Student: How can a small protein grip a patch of greasy helices bordered by charged side chains? The target is a Gcp-like domain-containing protein from Katanobacteria: MSMKQHERSQYTVLIDSRQRVNKIVQLRLDGNVVDKLSGDIDIVVSLKFLLDKNGLTVSDISQFSAVSGEGSFTGIRVGHTIASVLNWVNGADPYNINPLKYFREPNIQIS

The starting binder is a 72-residue minibinder: DDDDDDDDEEELYELLRAARGIIKLFVGYDEETIRKVLEFFVFIAAQFFPSPDERKLFIKELKKLGVYIIAQ

Structure prediction before any mutation:
């Protein structure tokens, strides 16, 4: 039904948080990096800055992705989590977190 | 001091920082969107922190963030 989206220019975001003091947030258009921030940065703060600078909102991003591989275990997991939640808010399937299809009230036996 | 606790504290704080940032992105949005974000992070706590102590701490801090949003 939405085949025409394949013909449009699409914004995407890539998050690389494998290295704690050299995290990267890239804004891409049709796969080409058009803006980015890197360094000892906060991923979400940097993402908001990039979107605002480019006149975009979260809903303008077709897909958020995160880099896997060697590096900071915590950094990689947090990066994937950020990408997944933003994709889910935009109505796309969360990356690698399909168990979220058990959408229940936030009452997991904790505390 | 506990060597393992330093790594756990970093993971907890990094995930909480991400949660705060995401929630701030959606300030002013409808309650359903904000609730989806909070539910996502509650679910993730079970996956990130198999230790009950770490989960309790994360959920406690997440509740503080969601006091305006999570249904009472």
């Amino acid at each position: 039904m939405s085949m025409k989206q394949h013909e449009r220019s699409q914004y995407t975001v890539l998050i690389d948080s494998r290295q704690r003091v050299n995290k990267i947030v890239q804004l891409r258009l049709d796969g080409n990096v058009v803006d980015k921030l890197s360094g000892d940065i906060d991923i979400v703060v940097s993402l908001k800055f990039l979107l605002d600078k480019n006149g975009l909102t979260v809903s303008d991003i077709s897909q958020f992705s995160a880099v896997s591989g060697e590096g900071s275990f915590t950094g990689i997991r947090v990066g994937h989590t950020i990408a997944s939640v933003l994709n889910w808010v935009n109505g796309a399937d969360p990356y690698n977190i399909n168990p979220l299809k058990y959408f229940r009230e936030p009452n997991i036996q904790i505390s | 001091d506990d060597d393992d606790d330093d790594d756990d504290e970093e993971e907890l704080y990094e995930l909480l920082r991400a949660a705060r940032g995401i929630i701030k992105l959606f300030v002013g949005y409808d309650e359903e969107t904000i609730r989806k974000v909070l539910e996502f992070f509650v679910f993730i706590a079970a996956q990130f922190f198999p230790s009950p102590d770490e989960r309790k701490l994360f959920i406690k801090e997440l509740k503080k963030l969601g006091v305006y949003i999570i249904a009472q």

Tutor: It must cover the nonpolar surface without burying unpaired charges. Every structure and outcome here is computed, and nothing is measured. Mutations are always in the binder, and each round is compared with the parent sequence, the best design so far.

Student: Does A18S leave the target bound more firmly than the parent sequence does?

Tutor: No, far less firmly, by prediction. A18, in binder helix 1, rests against target I82, while the serine variant has no reliable placement. A hydroxyl probably suits this greasy spot poorly.

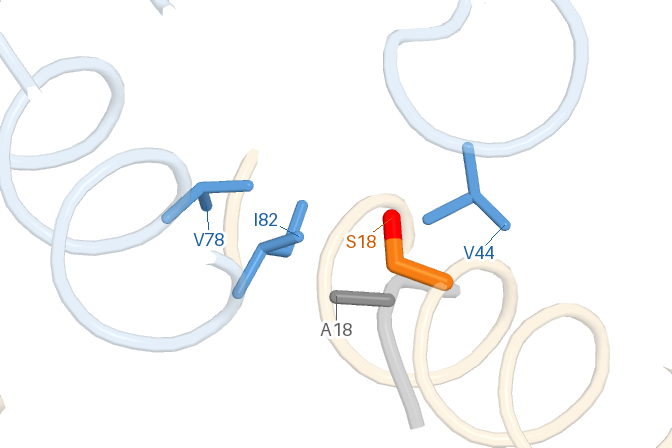
A18S with target V44, V78 and I82, showing the old side chain gray, the new one orange and target residues blue. The close-ups each come from a single predicted structure, whose polar contacts are dashed; only those that persist from model to model count as bonds in the text.

Student: If I introduce V27A and F40Y, does binding go down?

Tutor: Yes, predicted binding drops. Loop position 27 makes no lasting target contact. In helix 2, tyrosine keeps F40's contacts with target S84, V85 and W88 but loses I97, and the binder shifts. Neither mutation can be blamed alone.

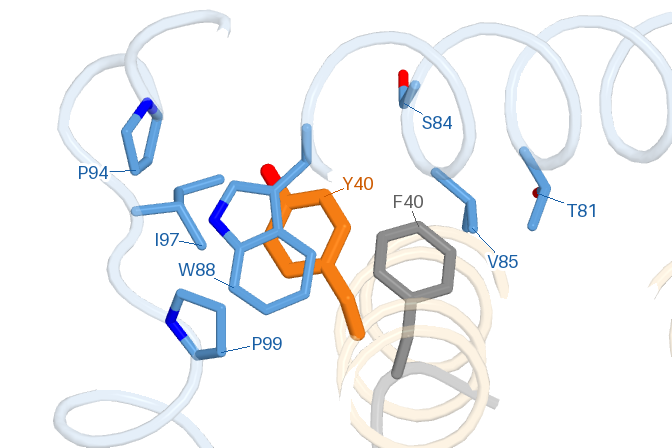
F40Y with target S84, V85, W88 and I97.

Student: Is E39W with K56Y and I59M a gain-of-binding variant?

Tutor: No, it is predicted to lose binding. E39, in helix 2, only grazes target R104, whereas tryptophan lies against target W88. Positions 56 and 59, in helix 3, stay off the interface. The contacts don't explain the loss.

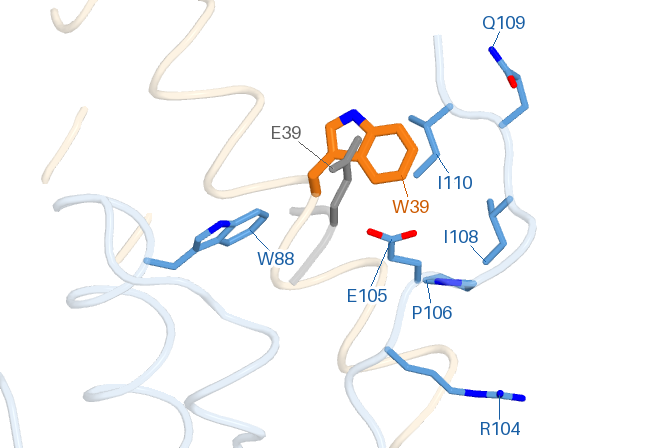
E39W with target W88, R104 and P106.

Student: Is K36E with F48L and K56A an upgrade or a downgrade?

Tutor: A predicted downgrade. In helix 2, glutamate cannot donate K36's hydrogen bond to the backbone of target W88, and leucine keeps target R77 but loses T81. Position 56 still touches no target residue. The binder also shifts, so the cause is unclear.

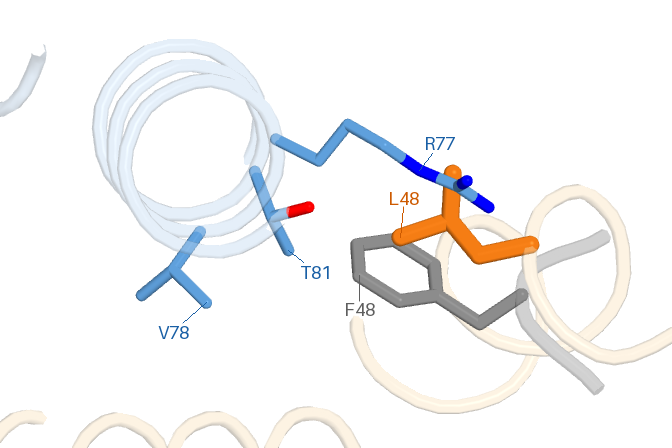
F48L with target R77, V78 and T81.

Student: Is V42I with P50E an improvement on the parent sequence?

Tutor: Yes, a predicted improvement, and both carry forward. Neither position 42 in helix 2 nor loop position 50 steadily touches the target, and binder I44 even loses target T81. Any benefit may lie within the binder's own fold.

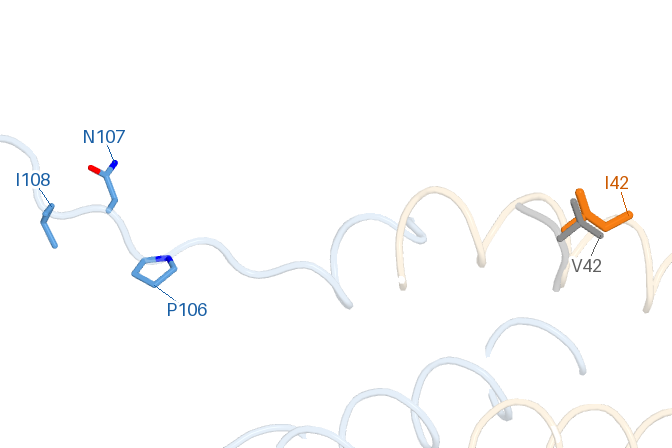
V42I with target P106, N107 and I108.

Student: Does K36R improve binding, or is it a liability?

Tutor: It's a large predicted liability. K36 lies against target W88 and hydrogen-bonds to the backbone of W88 and V89. Arginine retains only a backbone hydrogen bond to W88. The charge is unchanged, so its broader tip may be a poor fit.

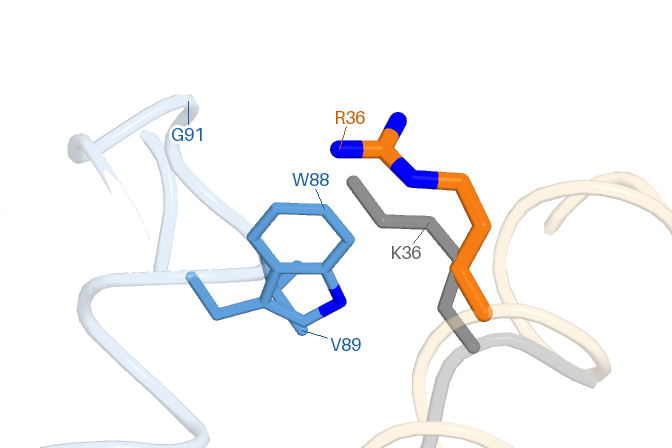
K36R with target W88 and V89.

Student: Does E14D hold the target more firmly?

Tutor: No, the modelled hold is much weaker. E14, in helix 1, leans on target T74. Aspartate trades that for a salt bridge with target R20. The shorter side chain perhaps costs both packing and helix stability.

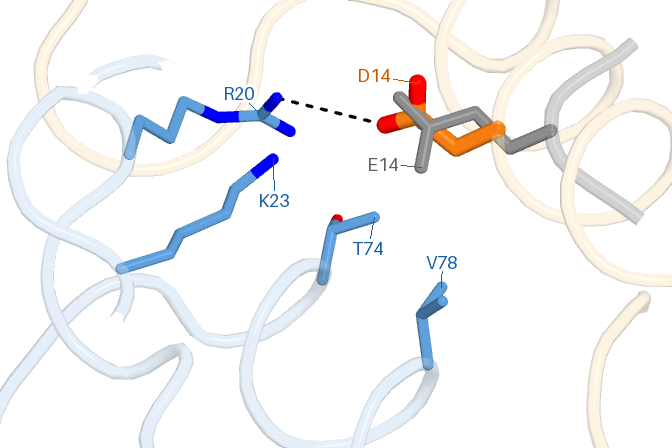
E14D with target R20, K23 and T74.

Student: If I introduce E11L, F40Y and Q47G, does binding go down?

Tutor: No, predicted binding rises, and all three carry forward. In helix 1, leucine gives up E11's salt bridge with target R77 but packs against R77 and T74. Y40 keeps target S84, V85 and W88, while glycine removes Q47's glancing contacts from helix 2.

The binder shifts: its E10 pairs with target R20 and its L15 reaches target V78, though K36 and F48 lose hydrogen bonds. F40Y has now appeared in both a loss and a gain, and no single mutation earns the credit.

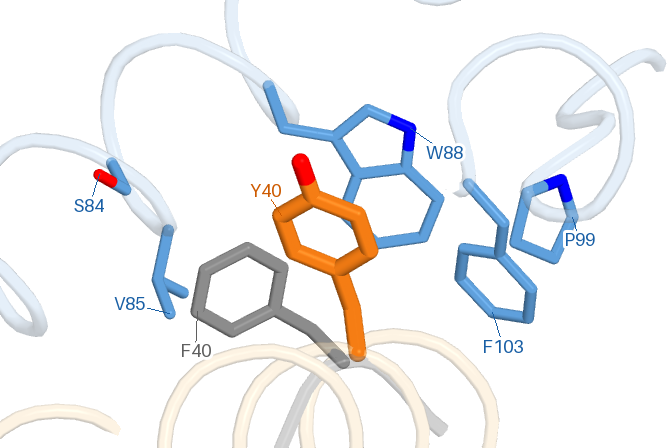
F40Y with target S84, V85 and W88, the old binder overlaid on the new pose.

Student: Does D6P with L11Q and F41M gain binding?

Tutor: No, it loses binding in the model. Proline, in helix 1, newly touches target F73. Glutamine swaps L11's packing for a hydrogen bond to target R77, and methionine, in helix 2, keeps target V85 but loses T81. Reduced nonpolar contact may be responsible.

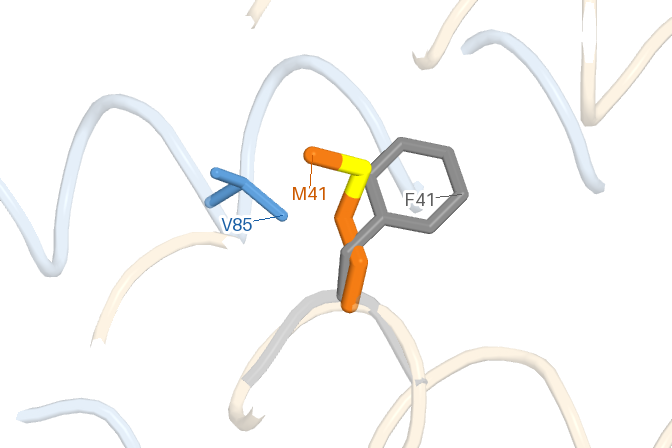
F41M with target V85, the old binder overlaid on the new pose.

Student: Is F26L an upgrade or a downgrade?

Tutor: A predicted upgrade, and it joins the parent sequence. In helix 1, F26 touches target L86 and V89, whereas leucine touches V58 and V89. Binder Y29 also gains target V89, and binder V37 gains target W88. The smaller side chain probably lets its neighbors settle closer.

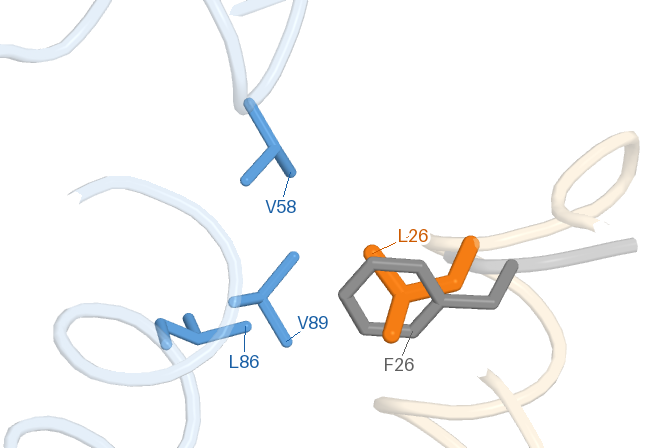
F26L with target V58, L86 and V89.

Student: Is V37I an improvement on the parent sequence?

Tutor: No, they are predicted to be roughly equal, so valine stays. This helix 2 position touches target W88, and isoleucine adds V89, apparently to little benefit.

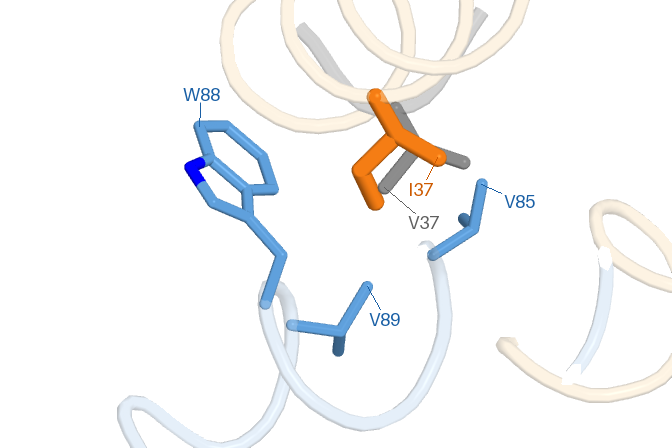
V37I with target V85, W88 and V89.

Student: Does L25F with F41L improve binding, or is it a liability?

Tutor: It's a severe predicted liability. L25, in helix 1, nestles among target V44, L47, K48, V58 and L86. Phenylalanine exchanges L86 for L51, while binder I22, L26 and V37 each lose contact, suggesting that the ring wedges the surfaces apart. But L41 also loses target T81, so either mutation could be responsible.

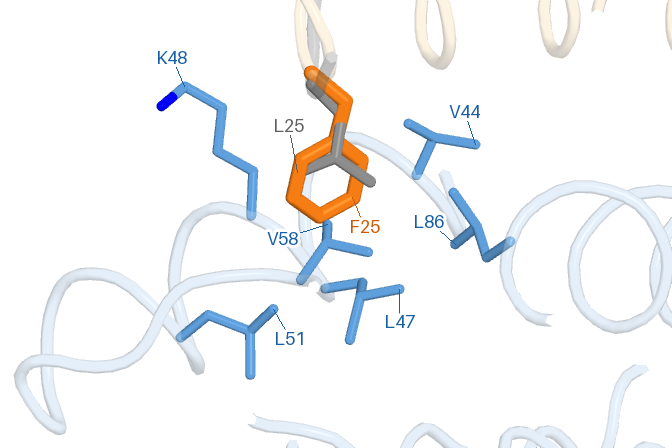
L25F with target V44, L47, K48, L51, V58 and L86.

Student: Does E39R bind the target more firmly?

Tutor: No, about as firmly, by prediction, so E39 stays. Neither side chain makes lasting target contact, which probably explains why reversing the charge matters little.

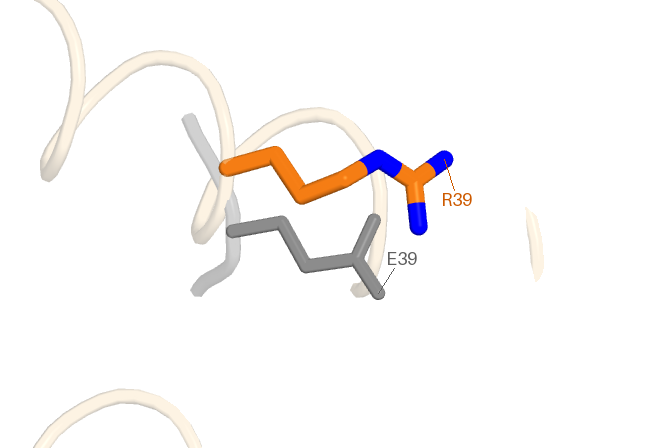
E39R, with no target residue near enough to draw.

Student: If I introduce E9R, does binding go down?

Tutor: No, predicted binding holds steady, and E9 stays. This helix 1 position is off the interface with either charge.

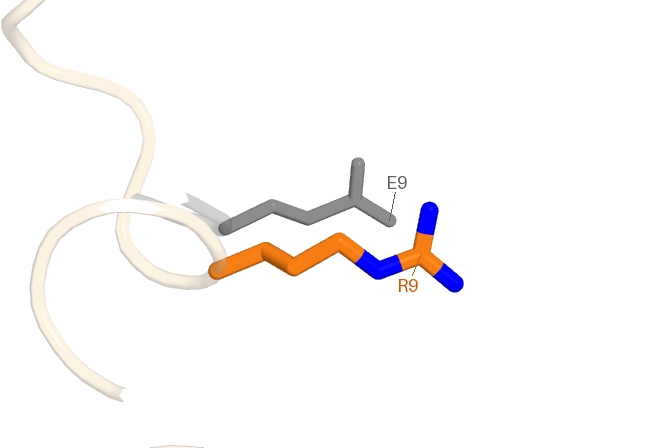
E9R, with no target residue near enough to draw.

Student: Is V37I with R55K a gain-of-binding variant?

Tutor: No, it is predicted to be neutral, and neither is kept. Isoleucine again adds target V89, and position 55, in helix 3, stays clear of the target. Binder D4 gains a salt bridge with target R20, without evident benefit.

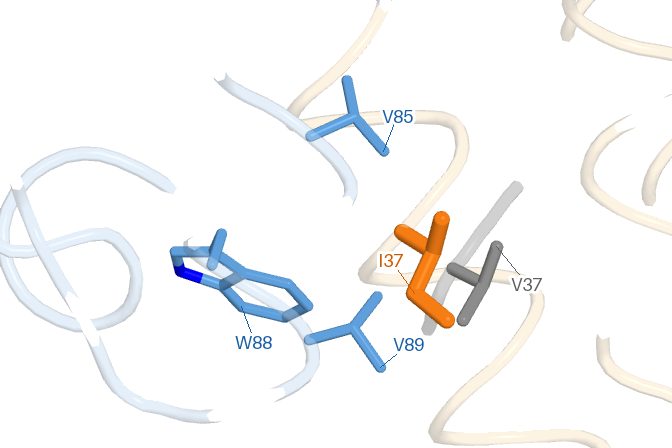
V37I with target V85, W88 and V89.

Student: Is G21N with V37I an upgrade or a downgrade?

Tutor: Neither; the model gives a sideways move, and the parent sequence stands. G21, in helix 1, just brushes target V44. Asparagine packs against it and hydrogen-bonds to target D42, while I37 again reaches target V89.

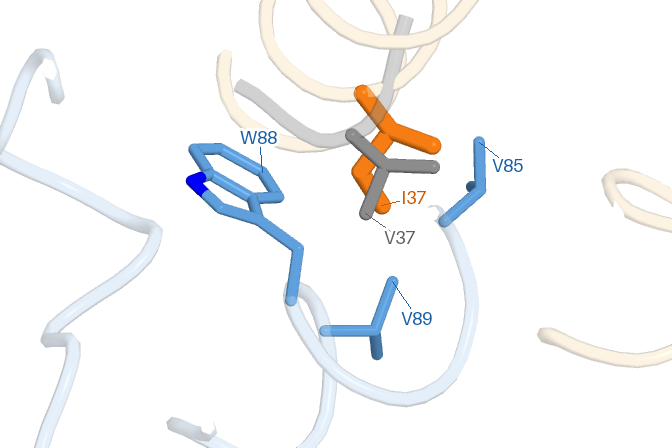
V37I with target V85, W88 and V89.

Student: Is G21N alone an improvement?

Tutor: No, it is predicted to be roughly equal, so glycine stays. The same contacts with target D42 and V44 form. The hydrogen bond may merely replace one to water.

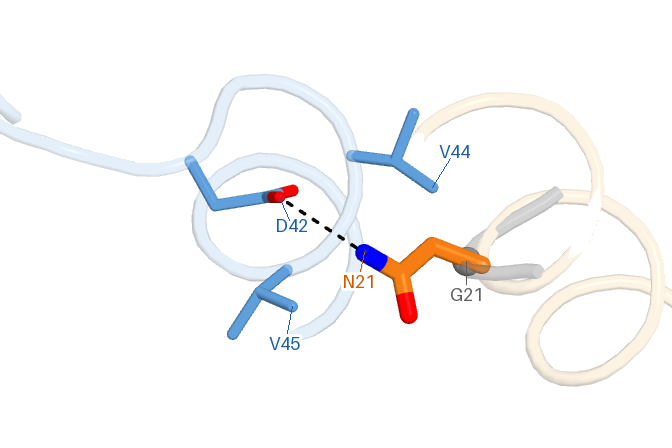
G21N with target D42, V44 and V45.

Student: Does V37K improve binding, or is it a liability?

Tutor: It's a major predicted liability. Lysine keeps valine's contact with target W88, hydrogen-bonds to its backbone and reaches V89. Since isoleucine is tolerated, the likely cost is putting a charge in a nonpolar spot.

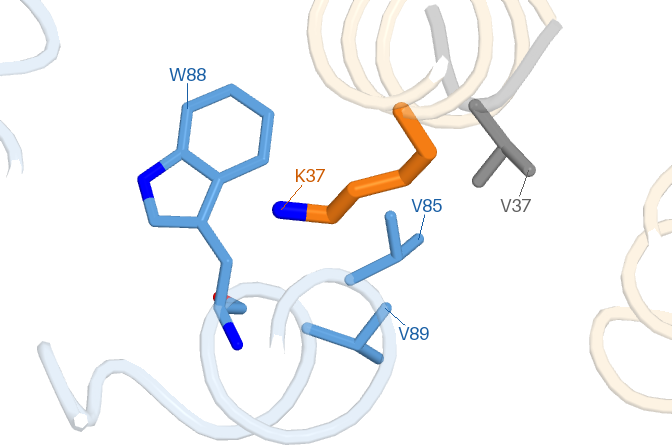
V37K with target V85, W88 and V89.

Student: Which design is best overall?

Tutor: The one carrying E11L, F26L, F40Y, V42I, Q47G and P50E. It is predicted to bind far better than the start, with a confidently modelled interface: DDDDDDDDEELLYELLRAARGIIKLLVGYDEETIRKVLEYFIFIAAGFFESPDERKLFIKELKKLGVYIIAQ

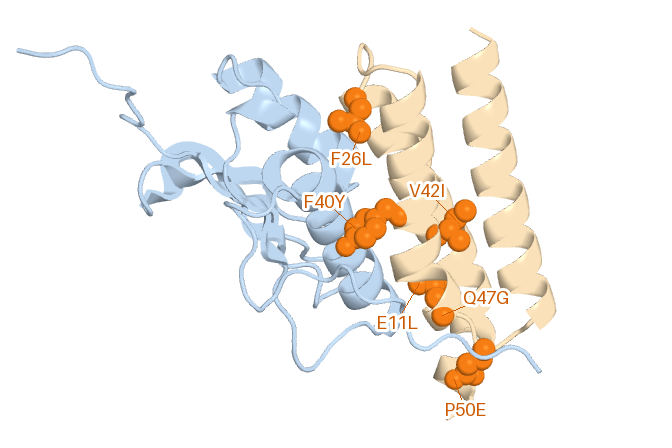
The final complex, with the target pale blue, the binder pale orange and side chains that differ from the start as orange spheres.

Student: So what does this target want from a binder?

Tutor: The predictions favor a snug, mostly nonpolar face across two helices. On binder helix 1, that means small A18 against target I82, L15 on target V78 and T81, and aliphatic I22, L25 and L26 covering target V44, V58, V85, L86 and V89. On helix 2, they favor K36 and valine or isoleucine at 37 against target W88. Aromatic Y40 and F41 cover target V85, and F48 meets target R77, though none of these is tested alone.

At the rim, the favored design has L11 and E14 on target T74, with E10 and R17 pairing with target R20 and D42.

The predictions argue against serine at binder position 18, aspartate at 14, arginine at 36 and lysine at 37, and less certainly against a ring at 25 or a smaller residue at 41. Extra polar contacts do not reliably improve predicted binding, and fit appears to matter more.